# Substitutions in an Antibody Fv Designed Against CRADD

The target was death domain-containing protein CRADD isoform X2, from Dasyatidae.

Target sequence: MEPKQRRILRRLRLELADQLRVEQLVQYLYQERVVSQNFLEELEAEPVSVRRTLKLLDYLPGRGPRAFAAFIESLRDEFPWLCRRLEEEERAEDEPEPPEDGLLWLTYKTRL

Starting Fv, numbered sequentially along each chain: VH: EVQLVQSGAEVKKPGASVKVSCKASGYTFTAYYMYWVRQAPGQGLEWIGEIDPLKGRTNFNEKFKSRATLTVDTSTSTAYLELSSLRSEDTAVYYCARGFDLDYWGQGTLVTVSS VL: DIQMTQSPSSLSASVGDRVTITCKASQNIKNILAWFQQKPGKAPKGLIRSATTLESGVPSRFSGSGSGTDFTLTISSLQPEDFATYYCQQSPSSSLTFGQGTKVEIK

The two are predicted to dock like this:
């Protein structure tokens, strides 16, 4: 998961914890190989909805480069407002890390 | 500064179509959904629909779904609303607004439908 | 669709008054509610997001409260520039809906 995507999940953590029911998401995320069977079993063992959401949010950053996009797509049917919110947050993150010395300046320029 | 500048007022006859433009500046056009809202004279705000300018995905108020078309031109950073089969009750000010938060609005476009 | 009902439809008040406007949702929308201000001949302007969060540049005399189905916009000391129409707006469904508006007029 990209650093900007991790920042978005951290910034929106409370909003997501308050508004999500992960039961609607996890089968899609399993199908897309973002969540493992072991993780699904761990979620089923957690009875508190907010804690299930927080477990998913803590798990996603370690699930590879497609995890954030798959998470957004899992929201589209039942949580379309969160889907749109996350899409705009990812697209609107306009603060690349400032270049340090000459090296980061070259890296910044190359990515433009 | 973020600006949404809309096309000028229009007068149409019943049964015609209208196409309102919304030119965006001051931000990355494809980063935010574009929303369309109208307000009939003396009335409240009514949502028409939205478009994702990056993917072209649209979503409409059911009331307008059969008559409204939303498009974008990313090369000019311009969104368009086309409303067909106009009726007198379609007389309203039509607004574009940026993003899920509706944080910036165009100045509005008056569309008058009269015989 | 989620219906949004504002109360009152209009009110008259004097500068310095405390003004309260309510908004009821037909079903639980948690805190996913915004408030907008509109002056005659102008586009709406966002005031409050997520029921309680003031938008940038909005004076602290504006406040929002509530969650679930019942929400309130309060102006603690009405100023001359606050005479306008106020709308609540929900977004947790696939549709956007606005309340019918509350007009705040000079007494």

All structures and effects on binding described here were computed predictions, not measurements.

## 1. Heavy-chain Lys55 to Thr, light-chain Pro92 to Tyr

In silico, heavy-chain Lys55 to Thr with light-chain Pro92 to Tyr improved affinity over the starting design. Thr55, like the lysine, only grazed target Arg91, but removed a positive charge near it. Tyr92 kept proline's contact with target Trp81, plausibly offering a broader, aromatic surface. Light-chain Asn31 gained a hydrogen bond to target Gln19, while light-chain Ile32 stopped packing against that residue, as did heavy-chain Glu50 against target Arg84. Either substitution could have been responsible, and both were carried forward in the reference, the best design so far.

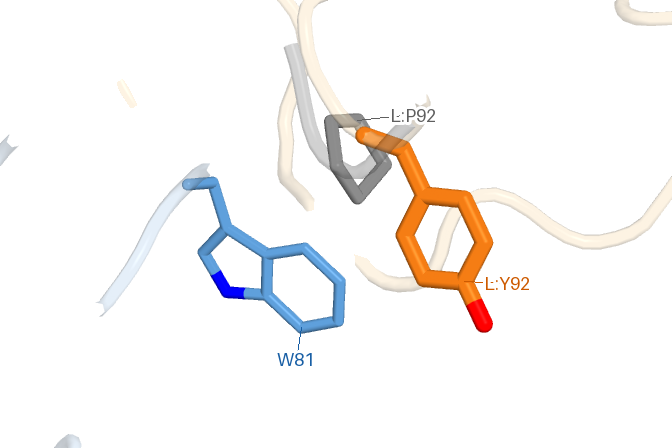
Light-chain Pro92 to Tyr beside target Trp81, with the old side chain gray, the new one orange and the target blue. In every panel, a dashed line is a polar contact in that particular model; the text follows the consensus of the predictions, so the two can differ.

## 2. Light-chain Glu55 to Gln

Light-chain Glu55 to Gln had no appreciable effect on predicted affinity and was not adopted. Neither side chain contacted the target consistently. The salt bridge between heavy-chain Asp101 and target Arg85 disappeared, suggesting that its loss alone cost little.

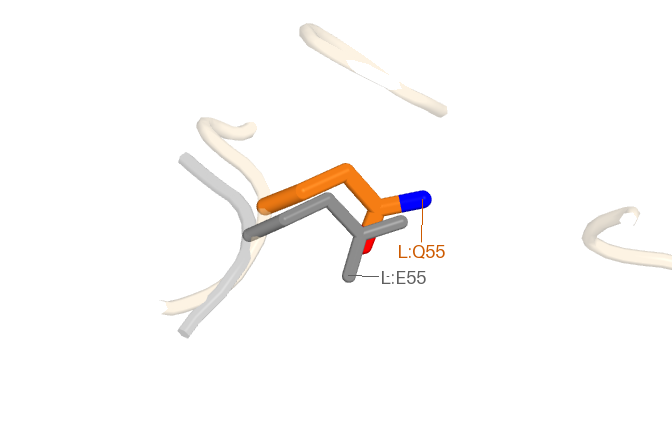
Light-chain Glu55 to Gln, with no target residue near enough to draw.

## 3. Heavy-chain Tyr32 to Asp and Phe100 to His

With heavy-chain Tyr32 to Asp and Phe100 to His, modelled affinity fell sharply, and the reference stood. Tyr32 had rested against target Glu88, whereas Asp32 brought a like charge close to it. His100 hydrogen-bonded to target Glu88, but exchanged phenylalanine's packing against target Trp81 and Arg84 for Arg85 and Glu88. The pose shifted, and contacts from heavy-chain Ala31 and Asp101 were lost. Repulsion and poorer hydrophobic packing could both have contributed.

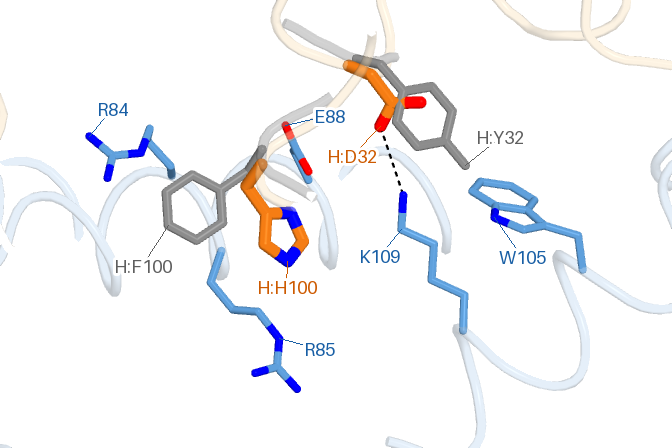
Heavy-chain Tyr32 to Asp and Phe100 to His near target Arg84, Arg85 and Glu88, with the old binder laid onto the new pose.

## 4. Heavy-chain Tyr32 to Phe and Tyr33 to Phe

According to the prediction, heavy-chain Tyr32 to Phe and Tyr33 to Phe made the binder far worse at holding the target, and both were discarded. Tyr33 had lain against target Arg84, Glu87 and Glu88, with a hydrogen bond to Glu87 and a backbone hydrogen bond to Glu88. Tyr32 had supplied only packing. The variant could not be placed reliably, so its contacts were unknown. Because phenylalanine lacks the hydroxyl, loss of the Glu87 bond was a plausible cause, though not an isolated one.

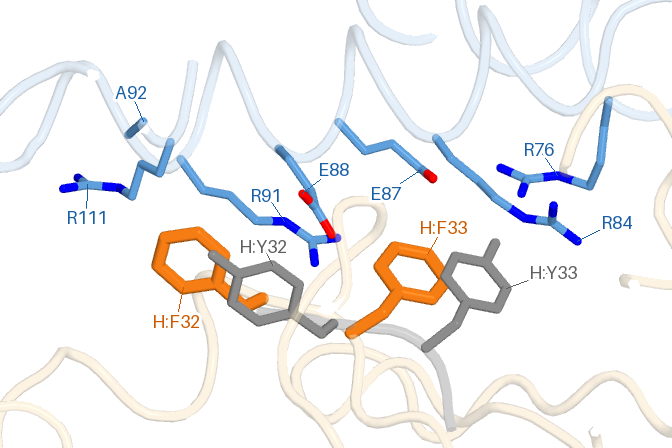
Heavy-chain Tyr32 to Phe and Tyr33 to Phe near target Arg84, Glu87, Glu88 and Arg91.

## 5. Heavy-chain Thr30 to Glu and Tyr33 to Ile

The computed affinity of the heavy-chain Thr30 to Glu, Tyr33 to Ile variant declined steeply relative to the reference, which was retained. No dependable binding mode emerged. Thr30 had merely brushed target Arg91, so the likelier cause was Ile33, which had neither tyrosine's ring nor its hydroxyl.

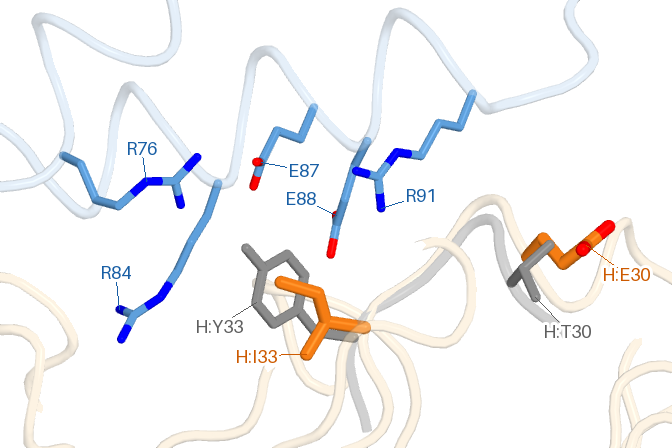
Heavy-chain Thr30 to Glu and Tyr33 to Ile near target Arg84, Glu87, Glu88 and Arg91.

## 6. Heavy-chain Glu50 to Leu and Arg57 to Asn

The predicted effect of heavy-chain Glu50 to Leu with Arg57 to Asn was strongly detrimental, and neither was kept. Leu50 touched target Arg84 but could not reproduce glutamate's salt bridge to it. Asn57 removed a like charge near target Arg76, along with the packing there. A new hydrogen bond from heavy-chain Tyr35 to target Arg84 apparently did not compensate.

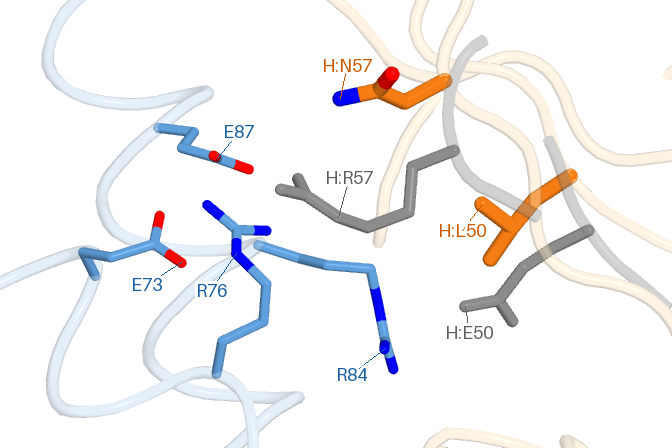
Heavy-chain Glu50 to Leu and Arg57 to Asn near target Glu73, Arg76, Arg84 and Glu87.

## 7. Light-chain Lys30 to Asp

With light-chain Lys30 to Asp, expected affinity held steady, leaving the reference unchanged. Lysine's packing against target Trp81 gave way to a salt bridge with target Arg21, and light-chain Asn31 lost its hydrogen bond to target Gln19. The gain and losses may have cancelled.

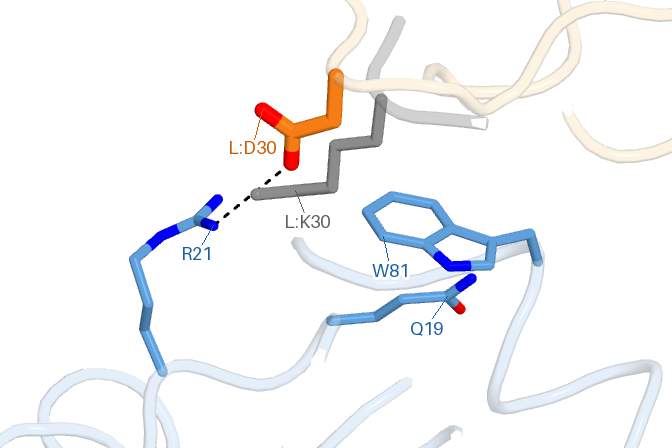
Light-chain Lys30 to Asp with target Gln19, Arg21 and Trp81.

## 8. Light-chain Thr52 to Ser and Leu96 to Trp

Light-chain Thr52 to Ser with Leu96 to Trp was predicted to weaken the binder's hold, and the pair was dropped. Neither position engaged the target steadily, before or after. Elsewhere, heavy-chain Thr28 gained a hydrogen bond to target Glu95, but heavy-chain Tyr33 no longer packed against target Glu88. The heavy-chain Asp101 salt bridge and light-chain Asn31 hydrogen bond also vanished. The bulky tryptophan may have displaced neighbouring loops.

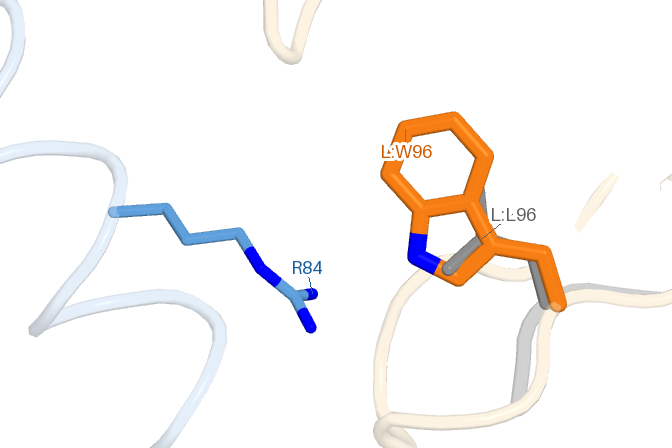
Light-chain Leu96 to Trp with target Arg84.

## 9. Heavy-chain Thr30 to Arg and Phe100 to Gly

In silico, heavy-chain Thr30 to Arg with Phe100 to Gly left affinity far below that of the reference, which stayed in place. The variant's position on the target was uncertain. Glycine removed the ring that had covered target Trp81 and Arg84 and may have loosened the loop, while Arg30 could have repelled target Arg91.

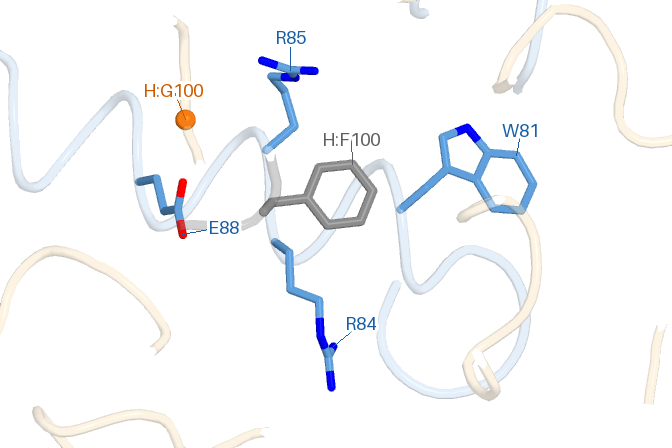
Heavy-chain Phe100 to Gly, laid onto the earlier pose, with target Trp81, Arg84, Arg85 and Glu88.

## 10. Heavy-chain Leu102 to Met

Heavy-chain Leu102 to Met had a beneficial effect on computed affinity and entered the reference. This CDR-H3 position made no persistent target contact with either side chain, so the contacts did not explain the gain.

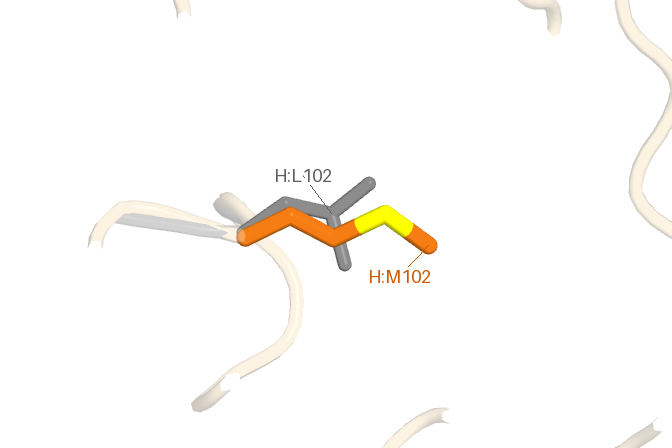
Heavy-chain Leu102 to Met, with no target residue close enough to show.

## 11. Heavy-chain Asp52 to Glu and Arg57 to Phe

With heavy-chain Asp52 to Glu and Arg57 to Phe, predicted affinity dropped greatly, and both were set aside. Asp52 had formed a salt bridge with target Arg91 while sitting near target Glu87, and Arg57 had lain against target Arg76. No trustworthy pose was obtained. The longer glutamate might have fitted poorly between opposite charges, or phenylalanine might have suited this charged surface badly.

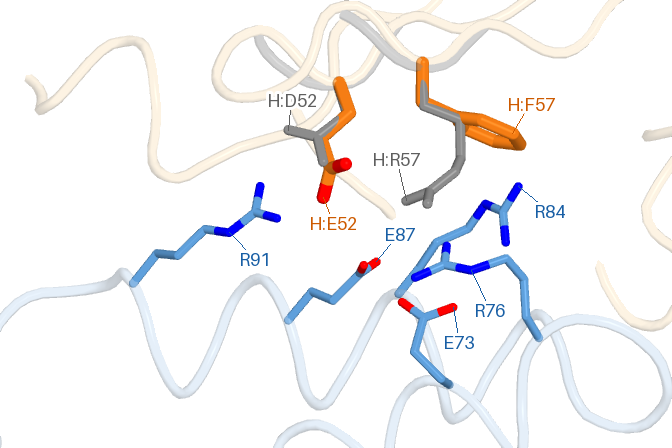
Heavy-chain Asp52 to Glu and Arg57 to Phe, laid onto the earlier pose, with target Arg76, Glu87 and Arg91.

## 12. Heavy-chain Tyr35 to Asp

According to the prediction, heavy-chain Tyr35 to Asp made the binder worse at holding the target, so tyrosine remained. Its marginal contact with target Arg84 was lost. Heavy-chain Phe100 also left target Trp81 and gained packing against Arg85 and Glu88, suggesting that Tyr35 helped to position that ring.

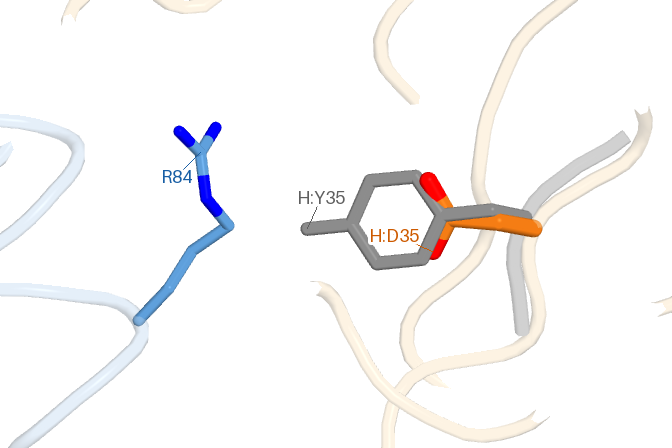
Heavy-chain Tyr35 to Asp with target Arg84.

## 13. Light-chain Lys30 to Leu and Glu55 to Gln

Modelled affinity improved with light-chain Lys30 to Leu and Glu55 to Gln, and this variant became the reference. Leu30 preserved lysine's contact with target Trp81 and added packing against target Gln19, while Gln55 made no stable contact. Since Glu55 to Gln alone had been neutral in an earlier reference, leucine's nonpolar packing was the likelier source, although it was never tested separately.

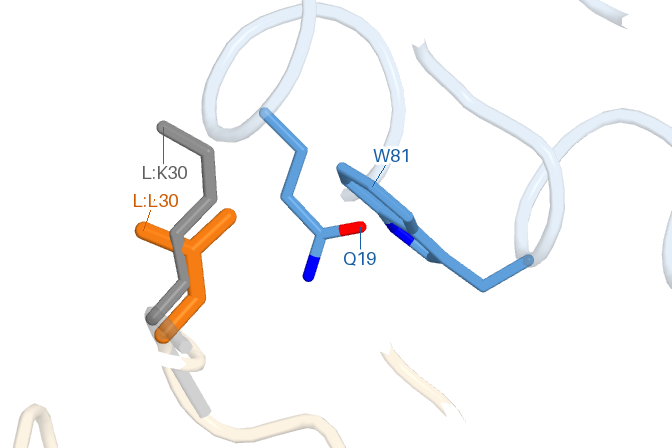
Light-chain Lys30 to Leu with target Gln19 and Trp81.

## 14. Heavy-chain Tyr33 to Phe, light-chain Ile32 to Met

The expected effect of heavy-chain Tyr33 to Phe with light-chain Ile32 to Met was severely detrimental, and the reference was kept. The complex could not be modelled with confidence. Methionine may have disturbed the fit that Ile32 had against target Trp81, but the resemblance to trial 4 pointed again to the missing hydrogen bond to target Glu87.

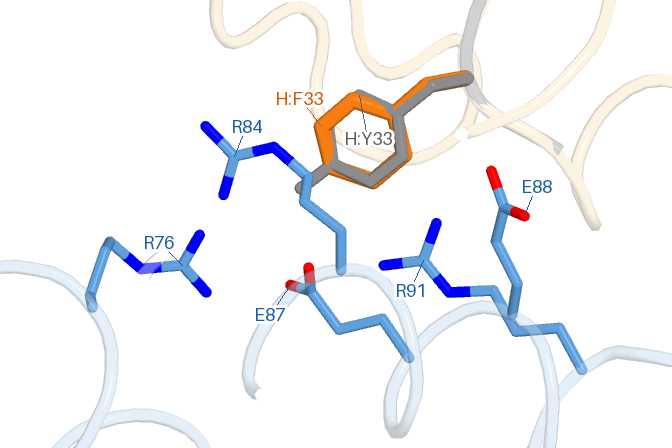
Heavy-chain Tyr33 to Phe, laid onto the earlier pose, with target Arg84, Glu87 and Glu88.

## 15. Heavy-chain Gly99 to Ile, light-chain Tyr92 to Phe

With heavy-chain Gly99 to Ile and light-chain Tyr92 to Phe, computed affinity went down sharply, and neither was adopted. Phe92 still lay against target Trp81, whereas Ile99 lost glycine's faint contact with target Glu88. Adjacent heavy-chain Phe100 lost both its packing against target Trp81 and its backbone hydrogen bond to Glu88. Branched isoleucine may have distorted CDR-H3, though a role for the Tyr92 hydroxyl was not excluded.

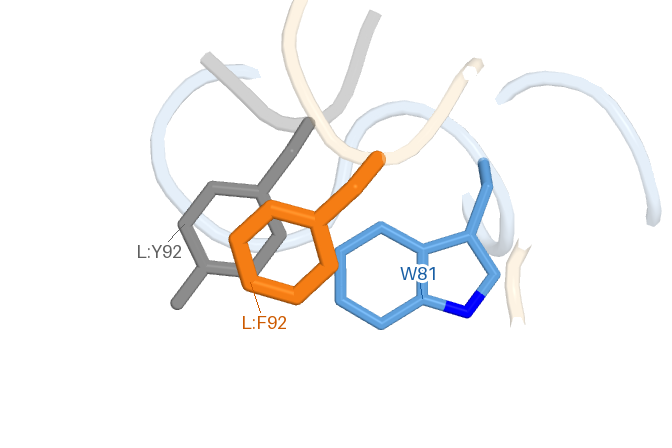
Light-chain Tyr92 to Phe with target Trp81.

## The final design and the target's preferences

The best design came from trial 13 and carried heavy-chain Lys55 to Thr and Leu102 to Met, with light-chain Lys30 to Leu, Glu55 to Gln and Pro92 to Tyr. Its interface was confidently modelled, and its predicted affinity far exceeded that of the starting design.

Final sequence: VH: EVQLVQSGAEVKKPGASVKVSCKASGYTFTAYYMYWVRQAPGQGLEWIGEIDPLTGRTNFNEKFKSRATLTVDTSTSTAYLELSSLRSEDTAVYYCARGFDMDYWGQGTLVTVSS VL: DIQMTQSPSSLSASVGDRVTITCKASQNILNILAWFQQKPGKAPKGLIRSATTLQSGVPSRFSGSGSGTDFTLTISSLQPEDFATYYCQQSYSSSLTFGQGTKVEIK

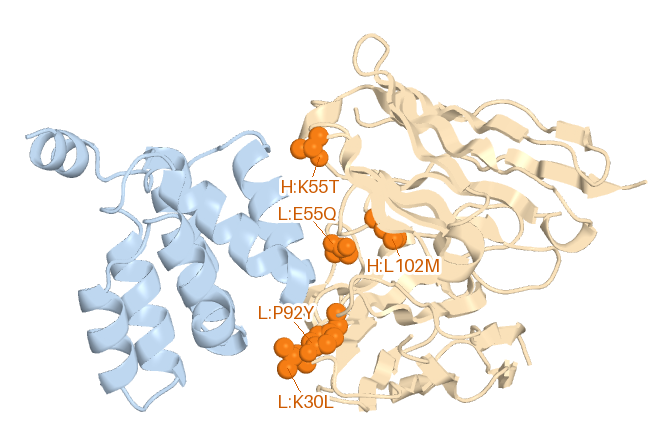
The final complex, with the target pale blue, the binder pale orange and side chains differing from the start as orange spheres.

Along the target's charged helical face, the predictions favored conserving the heavy-chain contacts: tyrosine at 33 for target Arg84, Glu87 and Glu88, phenylalanine at 100 for target Trp81 and Arg84, and the acids Glu50 and Asp52 for target Arg84 and Arg91, respectively. They also favored keeping heavy-chain Tyr35, Arg57 and Gly99, with methionine at 102. Around target Trp81 and Gln19, they favored nonpolar or aromatic light-chain residues, namely Leu30, Ile32 and Tyr92.

The predictions disfavored removing the heavy-chain Tyr33 hydroxyl, replacing heavy-chain Phe100 with a polar or minimal residue, placing an acid beside target Glu88, and adding bulk at heavy-chain 99 or light-chain 96. Most of these preferences were inferred from paired substitutions, so individual contributions remained uncertain.